The target is a lysozyme inhibitor LprI family protein from Massilia, or possibly one domain of it. The site considered here is a mostly helical surface that mixes alanines and larger hydrophobic side chains with polar and charged ones.

Target sequence: MAVDRLQAVAAIEQCNQFSQFYIRECLKKLATGSAAVLKQAEARAAATIAGWDESPTYIKEAGLKLRAANASFVRDRQVQCAFASALTGGGAGNSHEIKRLACVADMNARRTFQLDRDTGKLVPE

Starting nanobody (VHH): QVQLQESGGGLVQAGGSLRLSCAASGNTFSIMTMGWYRQAPGKEREFVASIIAGVITFYADSVKGRFTISRDNAKNTVYLQMNSLKPEDTAVYYCAVSRGLFIMSRSGLSYWGQGTQVTVSS

Predicted structure:
Amino acid sequence: MAVDRLQAVAAIEQCNQFSQFYIRECLKKLATGSAAVLKQAEARAAATIAGWDESPTYIKEAGLKLRAANASFVRDRQVQCAFASALTGGGAGNSHEIKRLACVADMNARRTFQLDRDTGKLVPE
Amino acid sequence: QVQLQESGGGLVQAGGSLRLSCAASGNTFSIMTMGWYRQAPGKEREFVASIIAGVITFYADSVKGRFTISRDNAKNTVYLQMNSLKPEDTAVYYCAVSRGLFIMSRSGLSYWGQGTQVTVSS
């Protein structure tokens, strides 16, 4: 499915209605805003695991794995968005940053959804 | 599944104001973007305003300075304050939400309301 790729393209197209100066600032706002939402989702996921109706051993393991997965996501986001930026080739410097910021915003949004979806299944104590 | 309920539409004289509300219910986790679209008779649905991540706002040029979008994250509710209304603002106003950055008409990440009528008389 190409649905998720359409969101990154739509972000660039929507912000591109402004001058090159405004598109970068628009994408900076999107990247910053989506990072804040992701931080809140990470906290929600941790709280949901802490209140899970399960034995303490499994709650502790899930919390450790969440922290590891969150750290891995940060590394993957950096690598993936560096790759997305590289695909603009020898374009102007703004082209690289615009692509990177759109990638960051898209990945943050997708991760937020994933965390809420996956931990939303847990039954609270 | 997300259900959206618009309210606050009605008939108003030109120059007047209305405030639209849209409450999201059901599986509302991770709603990134909420927004408003409108459709006048015989026209395509058009973008009005959106709010992304609760803080970043975008407006169609035709409504800038007159309309204000806001979001109450605790209530999963988006508002559209419409001031200085003109007859050309007459339309059915649709609330929409997305788990992604932008609301897309053909996306499993986007959900649409049934619409509320706004009529601006001269």

All structures and binding effects below came from modelling, and none is an experimental result. Numbering runs sequentially along each chain, without an antibody scheme. Residues belong to the nanobody unless labelled as the target's.

## Candidate 1: CDR1

The first replacements were F29->N and M32->Y. The starting design had no reliable pose, so neither old residue had assignable contacts. The pair was predicted to be neutral. Its placement remained uncertain, and the starting design stayed the running best.

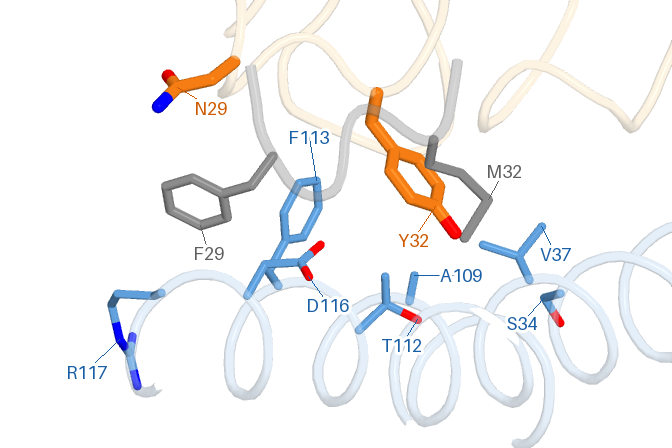
M32->Y and F29->N with target V37, A109 and F113; in close-ups, old side chains are gray, new ones orange and target residues blue. Each close-up shows one of several predicted models, with close polar atoms joined by dashes; the text counts only contacts that most of the models share.

## Candidate 2: CDR1

F29->E and S30->M introduced a charge and a flexible hydrophobic chain where contacts were still unknown. Predicted binding was essentially unchanged. No clear pose emerged, and neither replacement was kept.

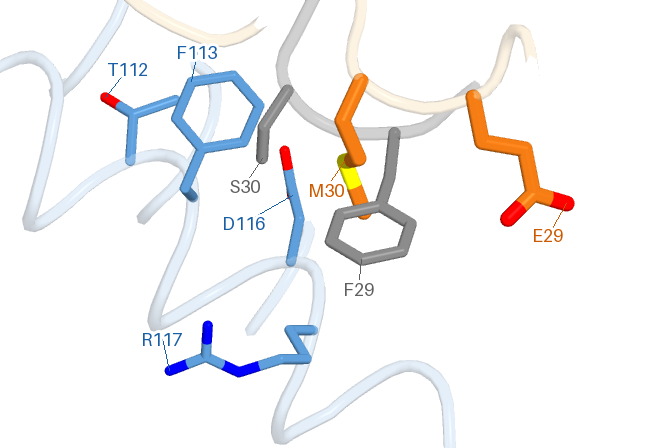
S30->M and F29->E with target T112, F113, D116 and R117.

## Candidate 3: CDR1 and CDR2

S30->P constrained the backbone and F58->Y added a hydroxyl, again at positions without known partners. This candidate was predicted to bind more weakly and was dropped. There were no dependable contacts to explain why.

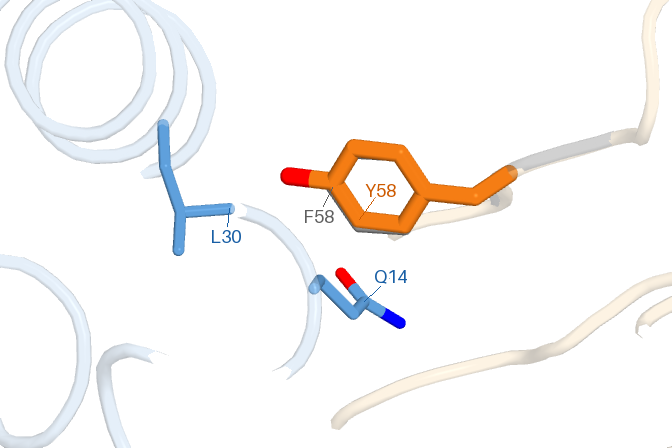
F58->Y with target Q14 and L30, the old binder laid onto the new pose.

## Candidate 4: CDR2 and CDR3

F58->W enlarged one side chain and L109->V shortened another, neither with established contacts. The combination was computed to be unfavorable. The pose stayed unresolved, leaving the cause unclear, and the starting design remained in place.

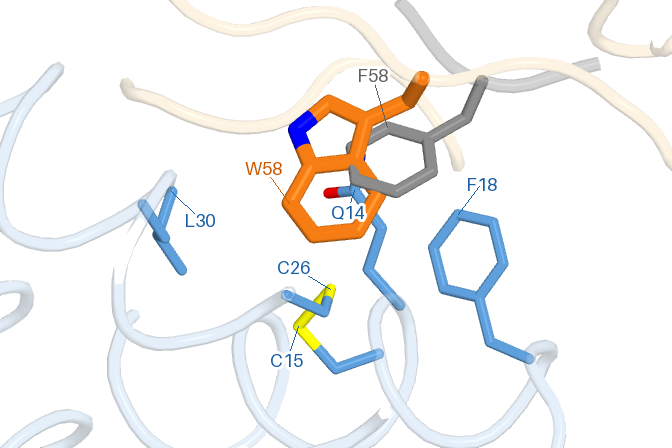
F58->W with target Q14, C15, F18, C26 and L30.

## Candidate 5: CDR2 and CDR3

V55->I, I56->V and F102->L reshaped hydrophobic residues whose partners were unknown. Together they were expected to enhance affinity, and this became the running best.

A well-defined pose appeared. I55 grazed target V37 and Q40, V56 rested against target K29 and G33, and L102 lay on target A10, A11 and Q14. Alanines leave a shallow surface on a helix, which leucine may have fitted better than a rigid ring, though the three replacements shared the credit.

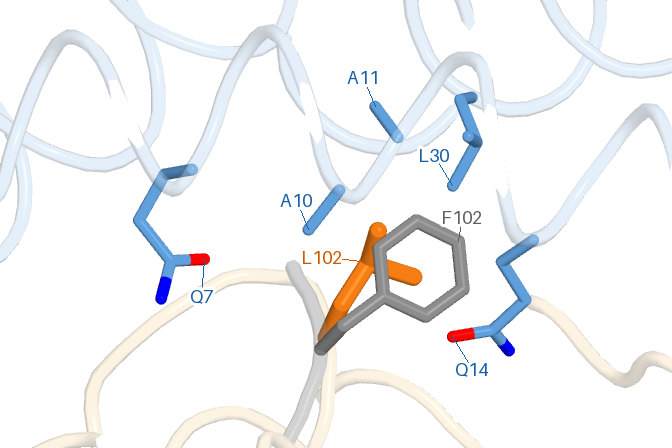
F102->L with target Q7, A10, A11, Q14 and L30.

## Candidate 6: CDR2 and CDR3

Next came T57->W, L101->K and L102->F. The backbone of T57 had hydrogen-bonded to target K29, L101 had covered target A105 and A109, and L102 had met target A10, A11 and Q14. The set was predicted to be strongly deleterious and was discarded. The pose became unreliable, perhaps because a charge was pushed against alanines or the added rings crowded the interface.

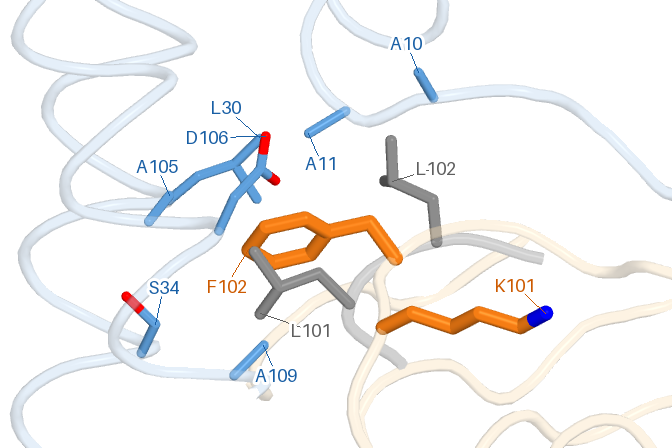
L102->F and L101->K with target A10, A11, A105, D106 and A109.

## Candidate 7: CDR3

R99->I removed an arginine lying against target F113, while L101->F and L102->F put rings in place of the leucines on the target's alanines. Much weaker binding was predicted, so none was retained. No stable placement survived. All the new residues were hydrophobic, suggesting that shape mattered as well as greasiness.

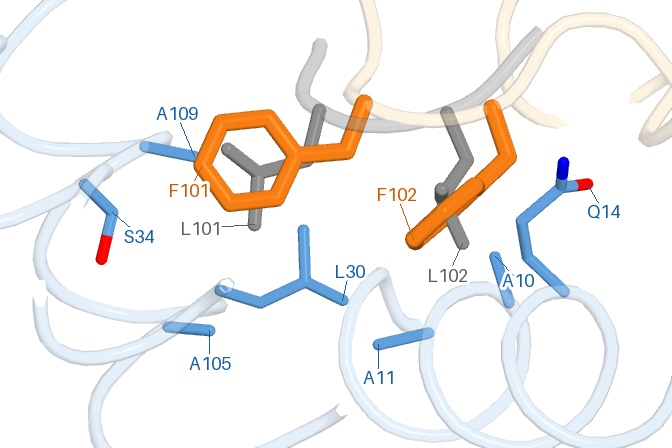
L101->F and L102->F with target A10, A11, Q14, A105 and A109.

## Candidate 8: CDR2 and CDR3

V56->I and L102->F restored starting residues, at the contacts with target K29 and G33 and with target A10, A11 and Q14, respectively. This was expected to reduce affinity and was not kept. The pose was lost, so I55 alone had not been enough to establish it. The smaller residue at 56, at 102, or at both probably mattered.

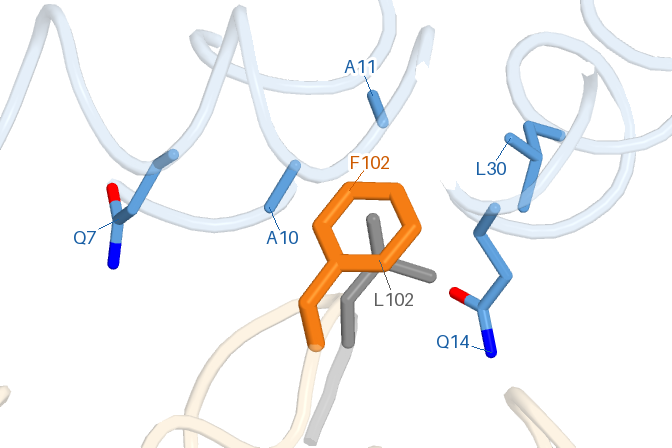
L102->F with target Q7, A10, A11, Q14 and L30.

## Candidate 9: CDR1 and CDR3

This candidate combined M32->D, R99->D and L109->F. M32 had touched target A109 and T112, R99 target F113, and L109 target V3. The replacements were computed to be highly unfavorable and were rejected. The pose dissolved, plausibly because aspartates are costly to strip of water and offer little to nonpolar partners.

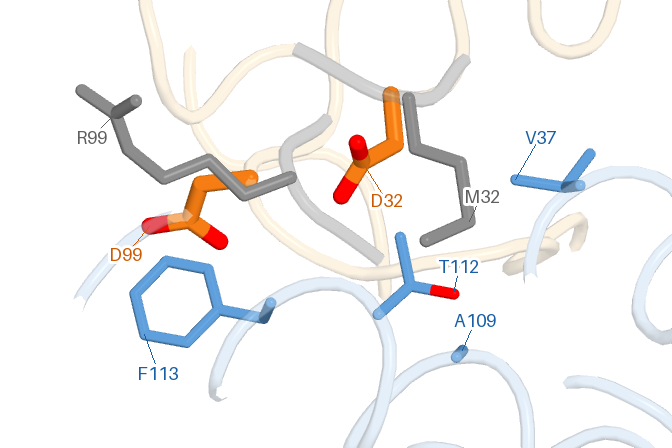
M32->D and R99->D with target V37, A109, T112 and F113, the variant laid onto the earlier design's pose.

## Candidate 10: CDR1 and CDR3

F29->L removed a ring that had rested on target F113, D116 and R117, and L109->V shortened the residue touching target V3. The pair was predicted to be harmful and was set aside.

L29 lay against target R44 instead, and V109 had no consistent partner. M104 gained contact with target Q14, but A53 left target V37 and L101 left target A109. The smaller side chains may have let the binder shift to a poorer fit.

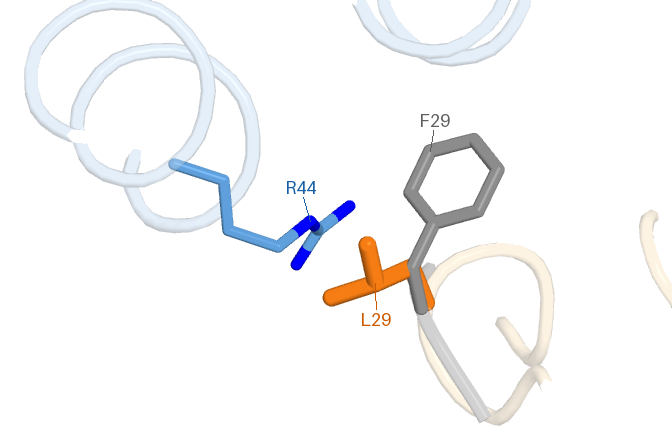
F29->L with target R44, the old binder laid onto the new pose.

## Candidate 11: CDR3

L101->H and L102->Y put polar rings where leucines had covered target A105 and A109 and target A10, A11 and Q14. A large reduction in affinity was expected, and the leucines stayed. The model no longer settled on a pose, consistent with these patches preferring aliphatic side chains.

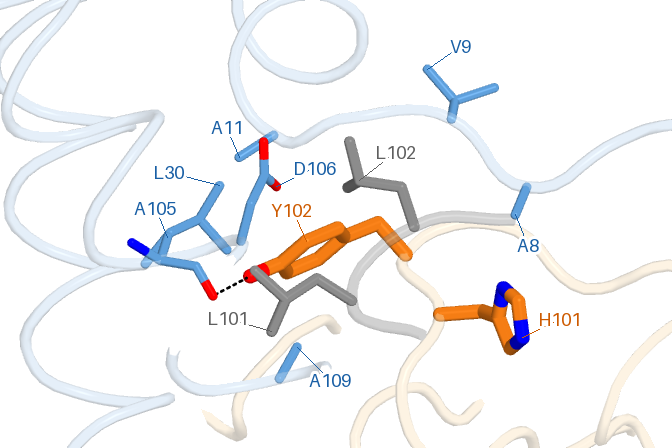
L102->Y and L101->H with target A11, L30, A105, D106 and A109.

## Candidate 12: all three CDRs

The replacements were S30->D, I55->L and G100->L. S30 had touched target F113 and hydrogen-bonded to target D116, I55 had skimmed target V37 and Q40, and G100 had brushed target Q7. The candidate was predicted to bind far more weakly and was dropped. Its placement was uncertain. D30 may have repelled target D116, or the loop may have needed glycine's flexibility.

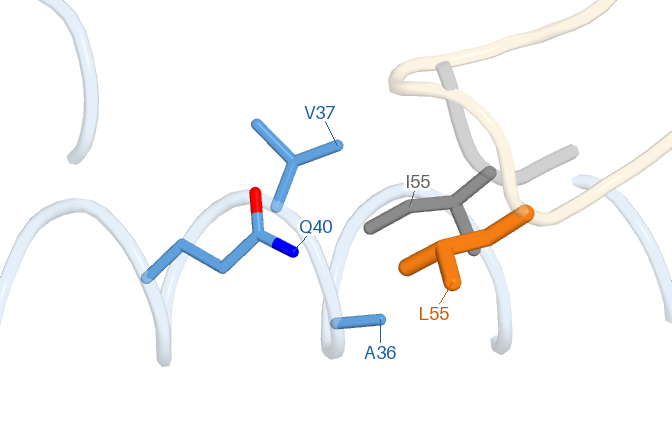
I55->L with target A36, V37 and Q40.

## Candidate 13: CDR2 and CDR3

S50->T and G100->D enlarged small residues that had only grazed target Q14 and Q7, respectively. The pair was predicted to be very harmful and was not carried forward. No trustworthy pose remained. Even a lightly contacting residue may matter, by leaving room or allowing a loop to turn.

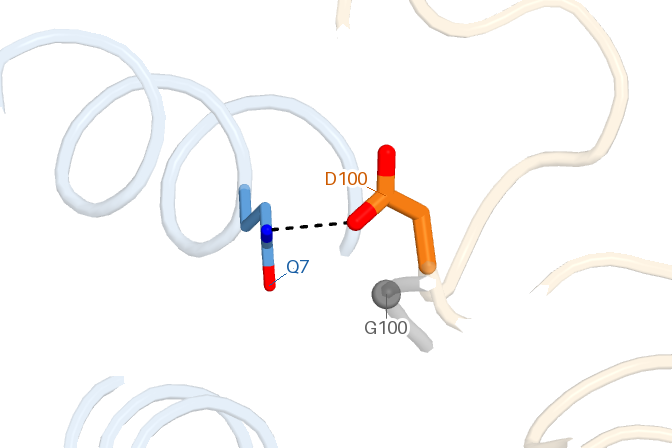
G100->D with target Q7.

## Candidate 14: CDR2 and CDR3

F58->Y was combined with G100->A and S107->R. F58 had nestled among target F18, C26, K29 and L30, while G100 and S107 had lightly touched target Q7. The result was computed to be strongly unfavorable, leaving the running best unchanged. The pose was lost, possibly through burying a hydroxyl, replacing the glycine again, or adding arginine's bulk.

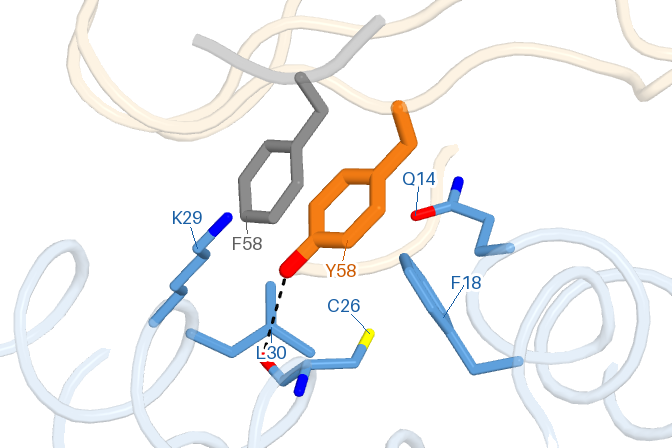
F58->Y with target Q14, F18, C26, K29 and L30.

## Candidate 15: all three CDRs

F29->V and F58->L removed the rings on the target's F113 and F18 patches, and I103->T changed a residue with no lasting target contact. Weaker binding was predicted, and the candidate was discarded. It lacked a dependable pose, perhaps because the smaller residues covered too little surface.

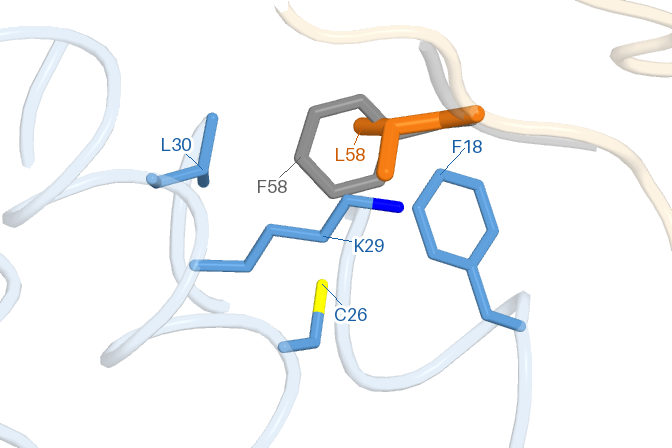
F58->L with target F18, C26, K29 and L30, the variant laid onto the earlier design's pose.

## Candidate 16: CDR3

M104->V shortened a residue resting on target A10, and S105->R changed one with no regular target partner. The pair was predicted to be highly beneficial and became the running best.

Neither new residue touched the target consistently. Elsewhere, S50 gained a hydrogen bond to target Q14, M32 traded target T112 for V37, and A53 traded target V37 for G33. The effect may have been indirect, through loop shape, but the contacts did not explain its size.

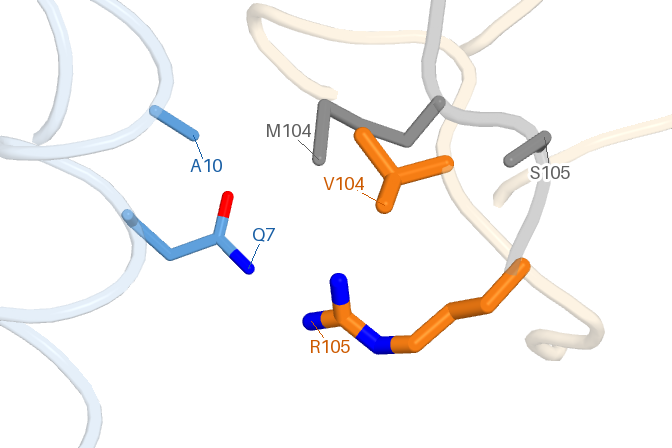
M104->V and S105->R with target Q7 and A10.

## Candidate 17: CDR2 and CDR3

F58->Y and L101->Y were tried together. F58 had been surrounded by target Q14, C15, F18, S19, C26 and L30, and L101 had lain on target A105, D106 and A109. The tyrosines were expected to reduce affinity sharply and were rejected. The pose became unreliable, suggesting that at least one site could not accommodate extra bulk or a hydroxyl.

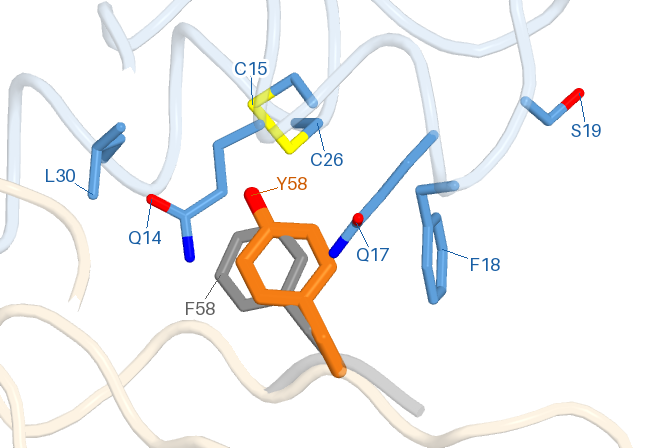
F58->Y with target Q14, C15, F18, S19, C26 and L30.

## Candidate 18: CDR3

R99->Y replaced the arginine against target F113, and L102->I moved the branch point of the residue on target A10 and Q14. This candidate was predicted to bind more tightly and became the running best.

Y99 kept the contact with target F113. I102 covered target A10, A11 and Q14, and its backbone hydrogen-bonded to target Q7. F29 left target D116 for R44, packing against it and forming a backbone hydrogen bond. Aromatic pairing and a closer aliphatic fit may both have helped, but they were not tested separately.

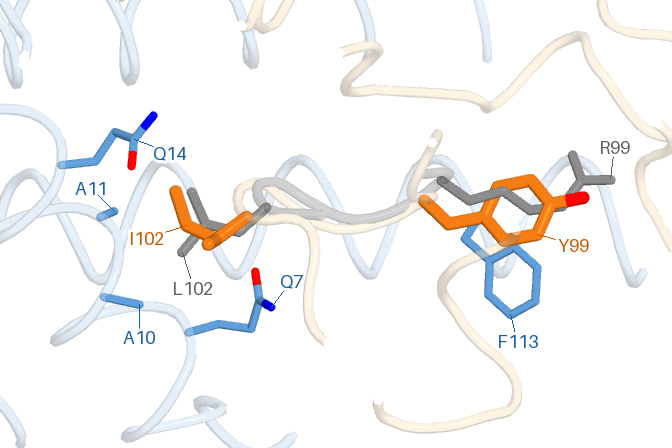
L102->I and R99->Y with target Q7, A10, A11, Q14 and F113.

## What the target wants

The overall best was candidate 18, carrying V55->I, I56->V, R99->Y, F102->I, M104->V and S105->R. It had a confidently modelled interface and was predicted to bind far more tightly than the start.

Final nanobody: QVQLQESGGGLVQAGGSLRLSCAASGNTFSIMTMGWYRQAPGKEREFVASIIAGIVTFYADSVKGRFTISRDNAKNTVYLQMNSLKPEDTAVYYCAVSYGLIIVRRSGLSYWGQGTQVTVSS

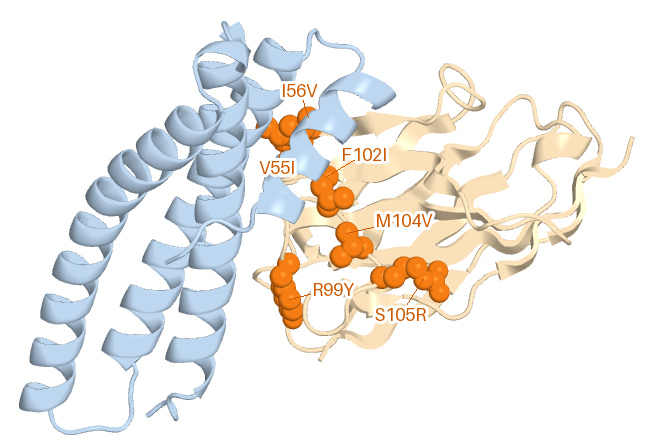
The whole final complex, with the target pale blue, the binder pale orange and side chains that differ from the start as orange spheres.

The predictions favored aliphatic side chains on the target's alanines: leucine at 101 over target A105 and A109, and isoleucine or leucine at 102 over target A10 and A11. Both final residues also made backbone hydrogen bonds to target Q7. M32 added hydrophobic cover on target V37 and A109, and Y99 and L109 met target F113.

In CDR2, they favored phenylalanine at 58 among target C15, F18, C26 and L30, with F47 and the Y59 backbone also engaging target F18. Compact I52, A53 and V56 lined target K29, L30 and G33, and S50 hydrogen-bonded to target Q14. In CDR1, F29 lay on target R44 and S30 on target T112 and D116. V104 and R105 were favored as a pair despite lacking steady contacts.

The predictions argued against rings at 101 or 102, charge at 101, aspartate at 30, 32 or 99, shrinking F29, and replacing F58 or G100. Because every candidate changed several positions, these cautions rested on combinations rather than isolated effects.